# Mutating a minibinder against a clostridial YlbF family regulator

The target is a YlbF family regulator from Clostridia.

Target sequence: MNQTRIFTERQGNSMDYVEAASALGEAIKESPEFIAWQNAELALLQDEKGQELINDFKDLQRKIVNGSRDNMDKDELEKIRDTLMDKQKELNEYEITKNYFDGKKGFEDMMRTINDIIQHFITGDSGCGGSCATCGGCH

Starting binder: NSFFMDLELIKEIVEDLKEMAENGENKDFRKELIRILLELLDQQPDTPEAQSFKAQLRAIKAQ

Here is the predicted structure of the unmutated complex.
């Protein structure tokens, strides 16, 4: 409160960017998207099976990276593909891991929307082309 | 980072595939890995990240 009064002198008739950023931050924390993701993350943190499923999936992905460098043969690559598809199905069917990924996607989609709105006012257009990897949370 | 493959791992694979393609190396492996990755990405939500990686993989395949 006192810090806000010290810096309230502004030119123009709009909210200063400190006030706007603070209000946005509060809205994000109160959003159903953030709450759903936070709850799903907490549930996963307490769930040994969900953690194991995710770790198994990451280990399989690392095998593909290593195989890409070692010229893995076609039959071995197909076995890893089949196992990845099975593990992906398990991640989507198990409530704890499904909620984690759904919550993460929902939050990322919200943050992308927020960033697109900000970019619209800065450039007069959505400058990121819609890619989360290029502009959401990244710049 | 929220779908079945880690974004950093996918970037590593795409970079390796680009290098193989530029050097004319490992054509059969490149073709099979690209096919598998495109199939896996098609089974994920159609996010901007997934679309970007599919476009890059198709570009490498066309070389």
């Amino acid at each position: 409160m006192n810090q806000t009064r010290i810096f309230t002198e502004r030119q123009g008739n709009s909210m200063d960017y400190v006030e706007a950023a603070s209000a946005l931050g509060e809205a994000i924390k109160e959003s159903p998207e953030f709450i759903a993701w936070q709850n799903a993350e907490l549930a996963l943190l307490q769930d040994e099976k969900g953690q194991e499923l995710i770790n198994d999936f990451k280990d399989l992905q690392r095998k593909i990276v290593n195989g890409s460098r070692d010229n893995m043969d076609k039959d071995e690559l197909e076995k890893i593909r089949d196992t990845l598809m099975d593990k992906q199905k398990e991640l989507n069917e198990y409530e704890i891991t499904k909620n984690y990924f759904d919550g993460k996607k929902g939050f990322e989609d919200m943050m992308r929307t927020i960033n697109d709105i900000i970019q619209h006012f800065i450039t007069g257009d959505s400058g990121c082309g819609g890619s989360c990897a290029t502009c959401g949370g990244c710049h | 980072n929220s779908f079945f493959m880690d974004l950093e791992l996918i970037k590593e694979i795409v970079e390796d595939l680009k290098e193989m393609a530029e050097n004319g190396e490992n054509k059969d492996f490149r073709k099979e890995l690209i096919r598998i990755l495109l199939e896996l990405l098609d089974q994920q939500p159609d996010t901007p990240e997934a679309q970007s990686f599919k476009a890059q993989l198709r570009a490498i395949k066309a070389q």

Every structure and outcome here is a computed prediction, not a lab measurement.

## I13V

Let's talk about I13V in the binder's first helix, where I13 rests against the target's I64 and V65. Predicted binding is essentially unchanged, so the starting design stays. Valine reaches both residues, which suggests this hydrophobic patch can do without isoleucine's extra carbon.

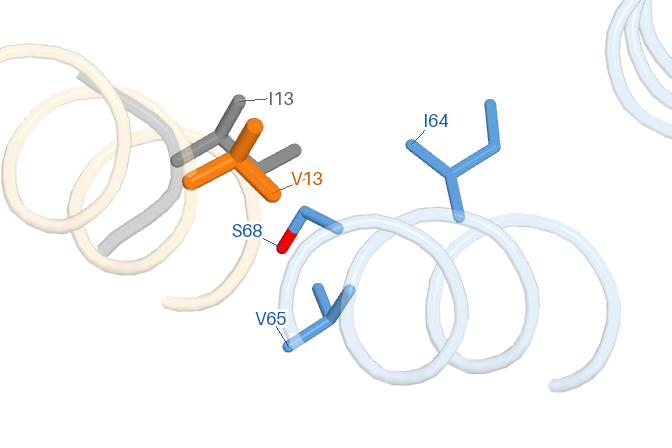
I13V beside target I64, V65 and S68, with the old side chain gray, the new one orange and target residues blue. Only one of the repeated predictions is pictured each time, with dashes for its possible hydrogen bonds; only those that persist from model to model count as bonds in the text.

## E12M, N26A, E32K, E49Q

Binder E12 touches target V65 and pairs with R69, N26 hydrogen-bonds to target N71, E32 lies against target K74 and L77, and E49 pairs with target R112. Together, these mutations reduce predicted affinity and are dropped. The model cannot place this candidate reliably. Lost salt bridges could contribute, but no mutation is isolated.

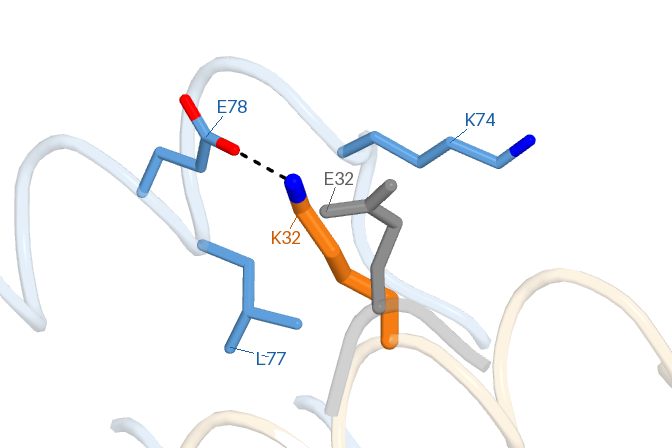
E32K with target K74, L77 and E78.

## M5Q, E12S, E32W, L33Q

Binder M5 grazes target F57 and Q61, E12 meets target V65 and R69, and E32 and L33 both touch target L77. This candidate is predicted to bind far more loosely and is discarded. Its docking is uncertain, though putting polar glutamine against a leucine is one plausible cost.

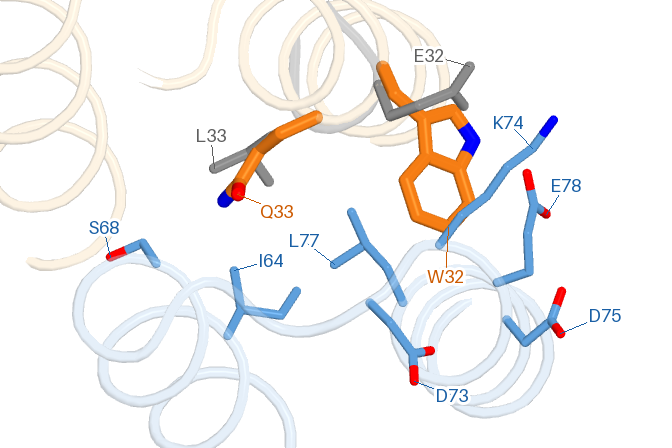
E32W and L33Q overlaid on the earlier pose, near target K74, L77 and E78.

## S2E, F4N, E12Y, R35N

Binder S2 brushes target F101, and F4 sits against target F57 and Q88. Binder E12 and R35 form salt bridges to target R69 and E78, respectively. The variant is modelled as binding less tightly than the starting design, which stays. No dependable pose emerges; losing the aromatic ring or either charge pair might matter.

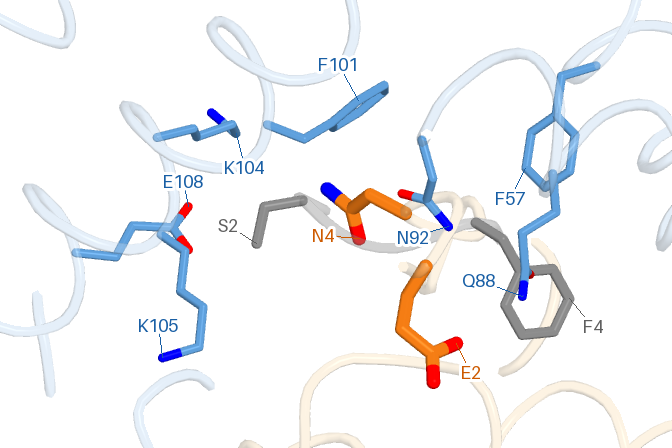
F4N and S2E overlaid on the earlier pose, near target F57, Q88 and F101.

## F4Y

Next, F4Y adds a hydroxyl to the binder's ring that contacts target F57 and Q88. It makes no real difference to predicted binding and isn't kept. Tyrosine sits elsewhere, against target F101, K104 and K105, with a hydrogen bond to E108. The binder's N-terminal loop apparently has comparable alternative placements.

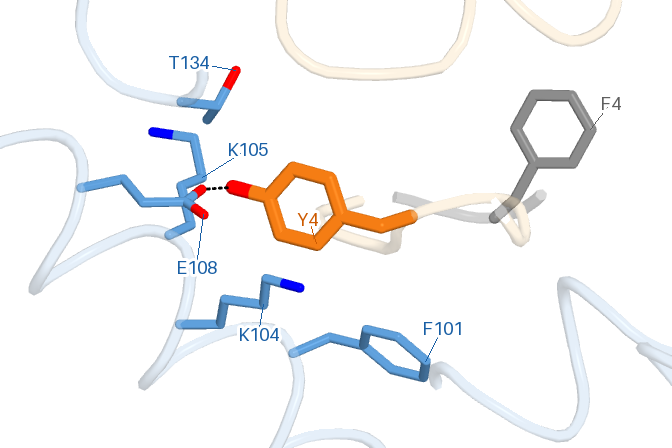
F4Y near target F101, K104, K105 and E108, with the old binder overlaid on the new pose.

## E39R

E39, in the binder's second helix, pairs with target R81 and touches M85. The computed verdict on E39R is reduced affinity, so glutamate stays. The pose is unreliable, but the likely problem is that a salt bridge gives way to neighboring positive charges.

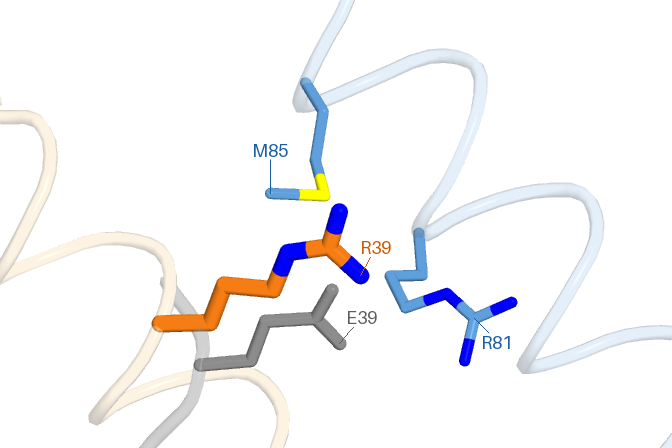
E39R with target R81 and M85.

## D16N

Binder D16, in the first helix, hydrogen-bonds to target S68 and forms a salt bridge with R69. With D16N, predicted binding is tighter, making this the best design so far. Asparagine keeps the S68 bond and lies against R69 without the charge pair. A neutral amide may cost less to pull out of water, though the contacts alone don't explain the gain.

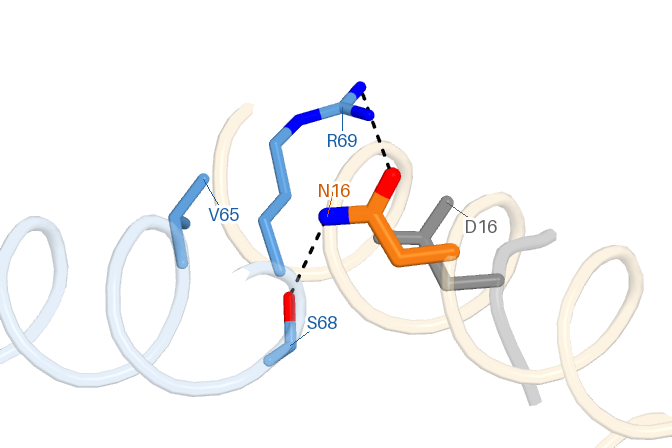
D16N with target V65, S68 and R69.

## M5V, D6E, L9K, E12N

Binder M5, D6 and L9 surround target Q61. D6 also pairs with target K58, while L9 and E12 touch target V65. This variant is expected to bind much less tightly than the best design so far and is dropped. There is no trustworthy pose, but a charged lysine beside hydrophobic V65 is one suspect.

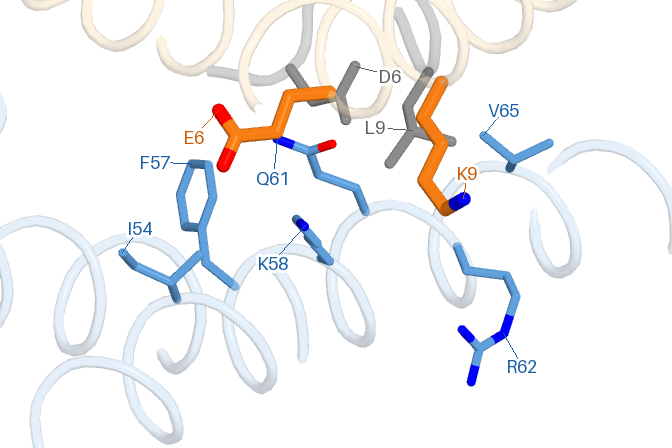
L9K and D6E near target K58, Q61, R62 and V65.

## N16S, M20F, R35A, I36L

Now take binder N16, bonded to target S68, and M20, which skims that serine. Binder R35 pairs with target E78, and I36 contacts target L77 and R81. Mutating them together badly hurts predicted binding, so none is kept. Both helices change and the docking is uncertain, leaving the cause unresolved.

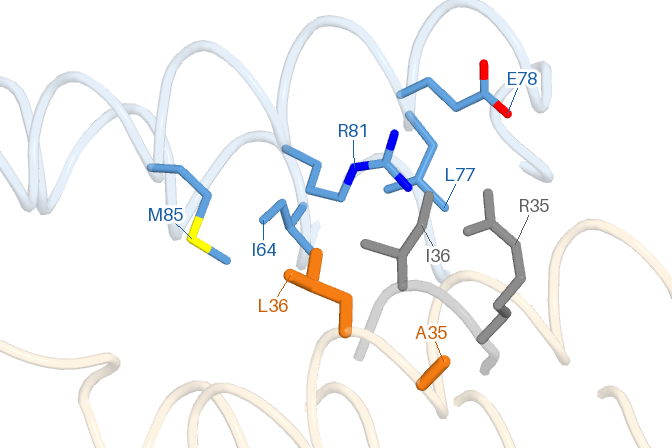
I36L and R35A near target L77, E78 and R81.

## R35F

Binder R35 pairs with target E78 but also sits near the like-charged R81. R35F comes out as affinity-reducing in the model, so arginine stays. Phenylalanine makes only glancing contact with R81. The lost salt bridge probably outweighs any relief from repulsion.

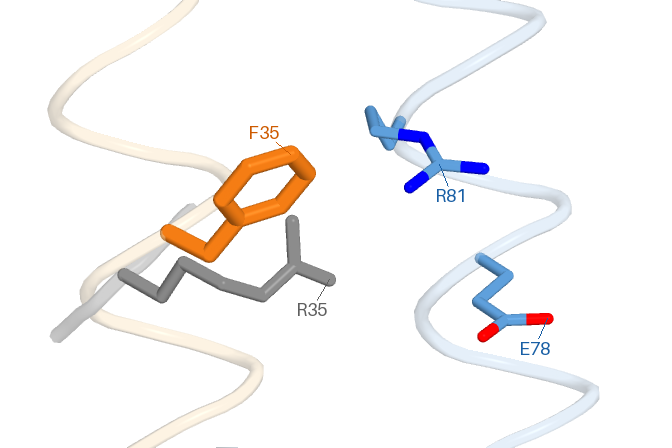
R35F with target E78 and R81.

## E12D, I13V, N26Q, F29Y

Binder E12 and I13 touch target V65, N26 bonds to target N71, and F29 nestles among target S68, N71, M72 and L77. Predicted binding is looser for this combination, which is set aside. Its placement is uncertain. I13V was neutral alone, so suspicion falls on the other mutations or their interplay.

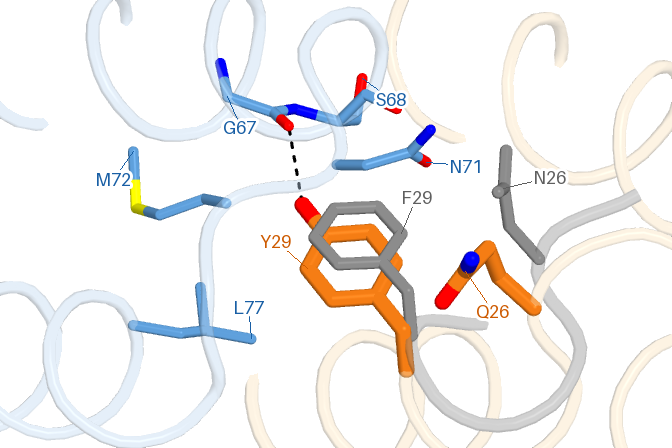
F29Y and N26Q near target S68, N71, M72 and L77.

## F3V

F3, in the binder's N-terminal loop, hardly reaches target F101. The F3V variant is predicted to bind far more tightly and becomes the best design so far.

Valine settles among target F57, Q88, L91, N92 and F101, and its backbone hydrogen-bonds to Q88. Binder N1 gains a hydrogen bond to target N92 and S2 reaches target D102, although binder M5 leaves target F57. A compact, branched side chain seems to fit where the ring did not, drawing the loop in.

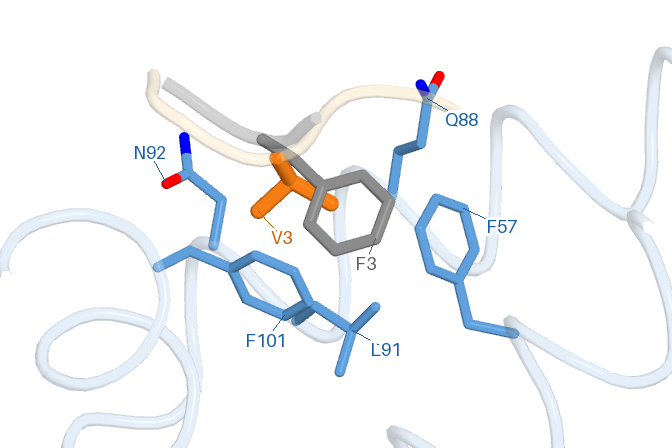
F3V with target F57, Q88, L91, N92 and F101.

## V3M

Consider V3M, which replaces the binder's valine in that largely hydrophobic pocket with a longer, flexible side chain. It weakens predicted binding, so valine stays. Methionine only brushes target F101, binder F4 moves onto target F57, L91 and N92, and binder N1 loses its hold on N92. Shape evidently matters here, beyond hydrophobicity.

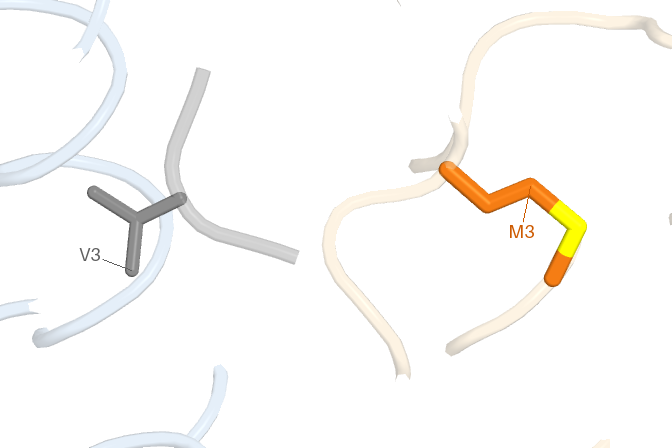
V3M, with the old binder overlaid on the new pose and no target residue close enough to draw.

## I36V

Binder I36 leans on target L77 and R81 from the second helix. I36V is computed to be affinity-neutral and isn't carried forward. Valine retains both contacts, so the extra carbon looks dispensable. Binder N1's hydrogen bond to target N92 disappears without an evident penalty.

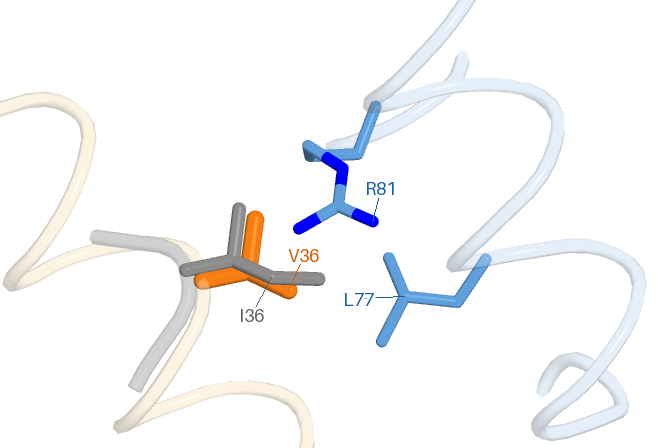
I36V with target L77 and R81.

## D6A

D6, in the loop before the binder's first helix, makes a backbone hydrogen bond to target Q61. With D6A, the model predicts far looser binding, so aspartate stays.

Alanine loses that bond and just grazes target Q88. Binder V3's backbone bond to Q88, S2's contact with target D102 and E12's salt bridge to target R62 also go. Since alanine has the same backbone groups, the aspartate side chain probably helps position the loop.

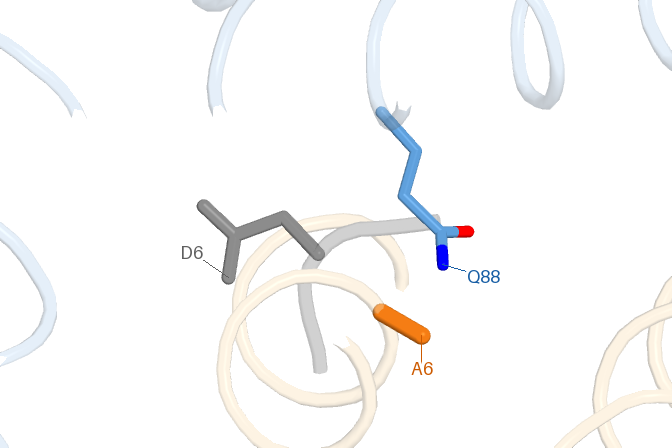
D6A near target Q88, with the old binder overlaid on the new pose.

## N16T

Binder N16 hydrogen-bonds to target S68. The N16T variant is expected to bind less tightly than the best design so far and isn't kept. Threonine touches target R69 but loses the S68 bond. Aspartate and asparagine both make that bond, so threonine may lack the reach or geometry.

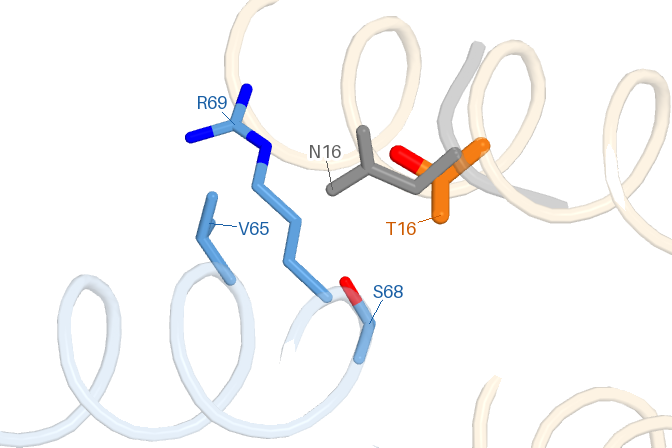
N16T with target V65, S68 and R69.

## L9V, I13V, M20K, E39D

Binder L9 touches target Q61 and V65, and I13 touches target I64 and V65. Binder M20 skims target S68 and N71, while E39 meets target R81 and M85. Together these mutations help predicted binding, and all are carried forward.

Both valines preserve the old contacts, with V13 adding target S68. Binder K20 lies along target R69 and hydrogen-bonds to its backbone and to N71. Binder D39 keeps the salt bridge to target R81. The lysine's bonds are an appealing explanation, but no candidate isolates them.

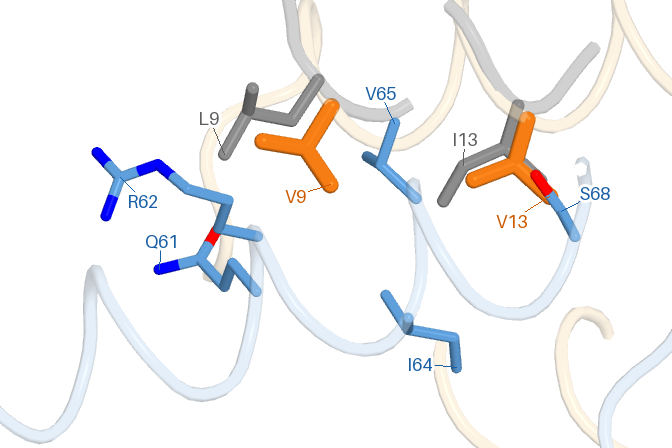
I13V and L9V near target Q61, I64, V65 and S68.

## The resulting design

The best design overall carries F3V, L9V, I13V, D16N, M20K and E39D. It has a confidently modelled interface and is predicted to bind far better than the starting binder.

Final sequence: NSVFMDLEVIKEVVENLKEKAENGENKDFRKELIRILLDLLDQQPDTPEAQSFKAQLRAIKAQ

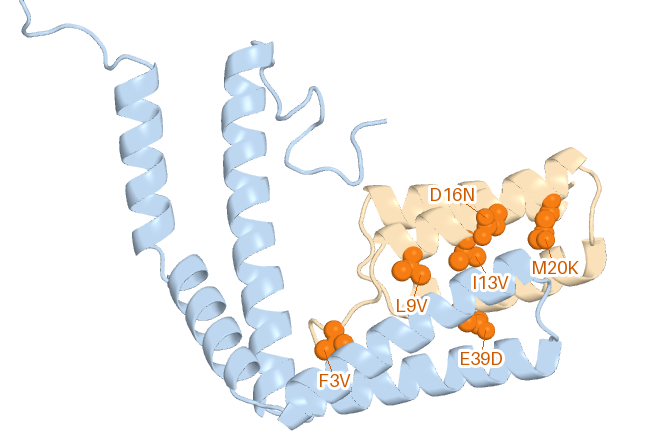
The final complex, with the target pale blue, the binder pale orange and side chains that differ from the start as orange spheres.

## What this target wants

In the binder's N-terminal loop, the predictions favor valine at position 3, filling the pocket around target F57, L91 and F101, and aspartate at 6. Methionine or phenylalanine at 3 and alanine at 6 fare worse.

Along the first helix, they favor modest hydrophobic side chains at 9 and 13 against target V65, and asparagine at 16 for target S68, ahead of aspartate or threonine. Lysine at 20 suits the surface at target R69 and N71, though it is only tested with other mutations. Every candidate changing binder E12 scores worse, but none changes it alone.

Along the second helix, binder F29, L33 and an isoleucine or valine at 36 cover target L77, while binder L40 meets target L84 and M85. The predictions favor keeping arginine at 35 for target E78 and an acidic residue at 39 for target R81, and avoiding phenylalanine at 35 or arginine at 39.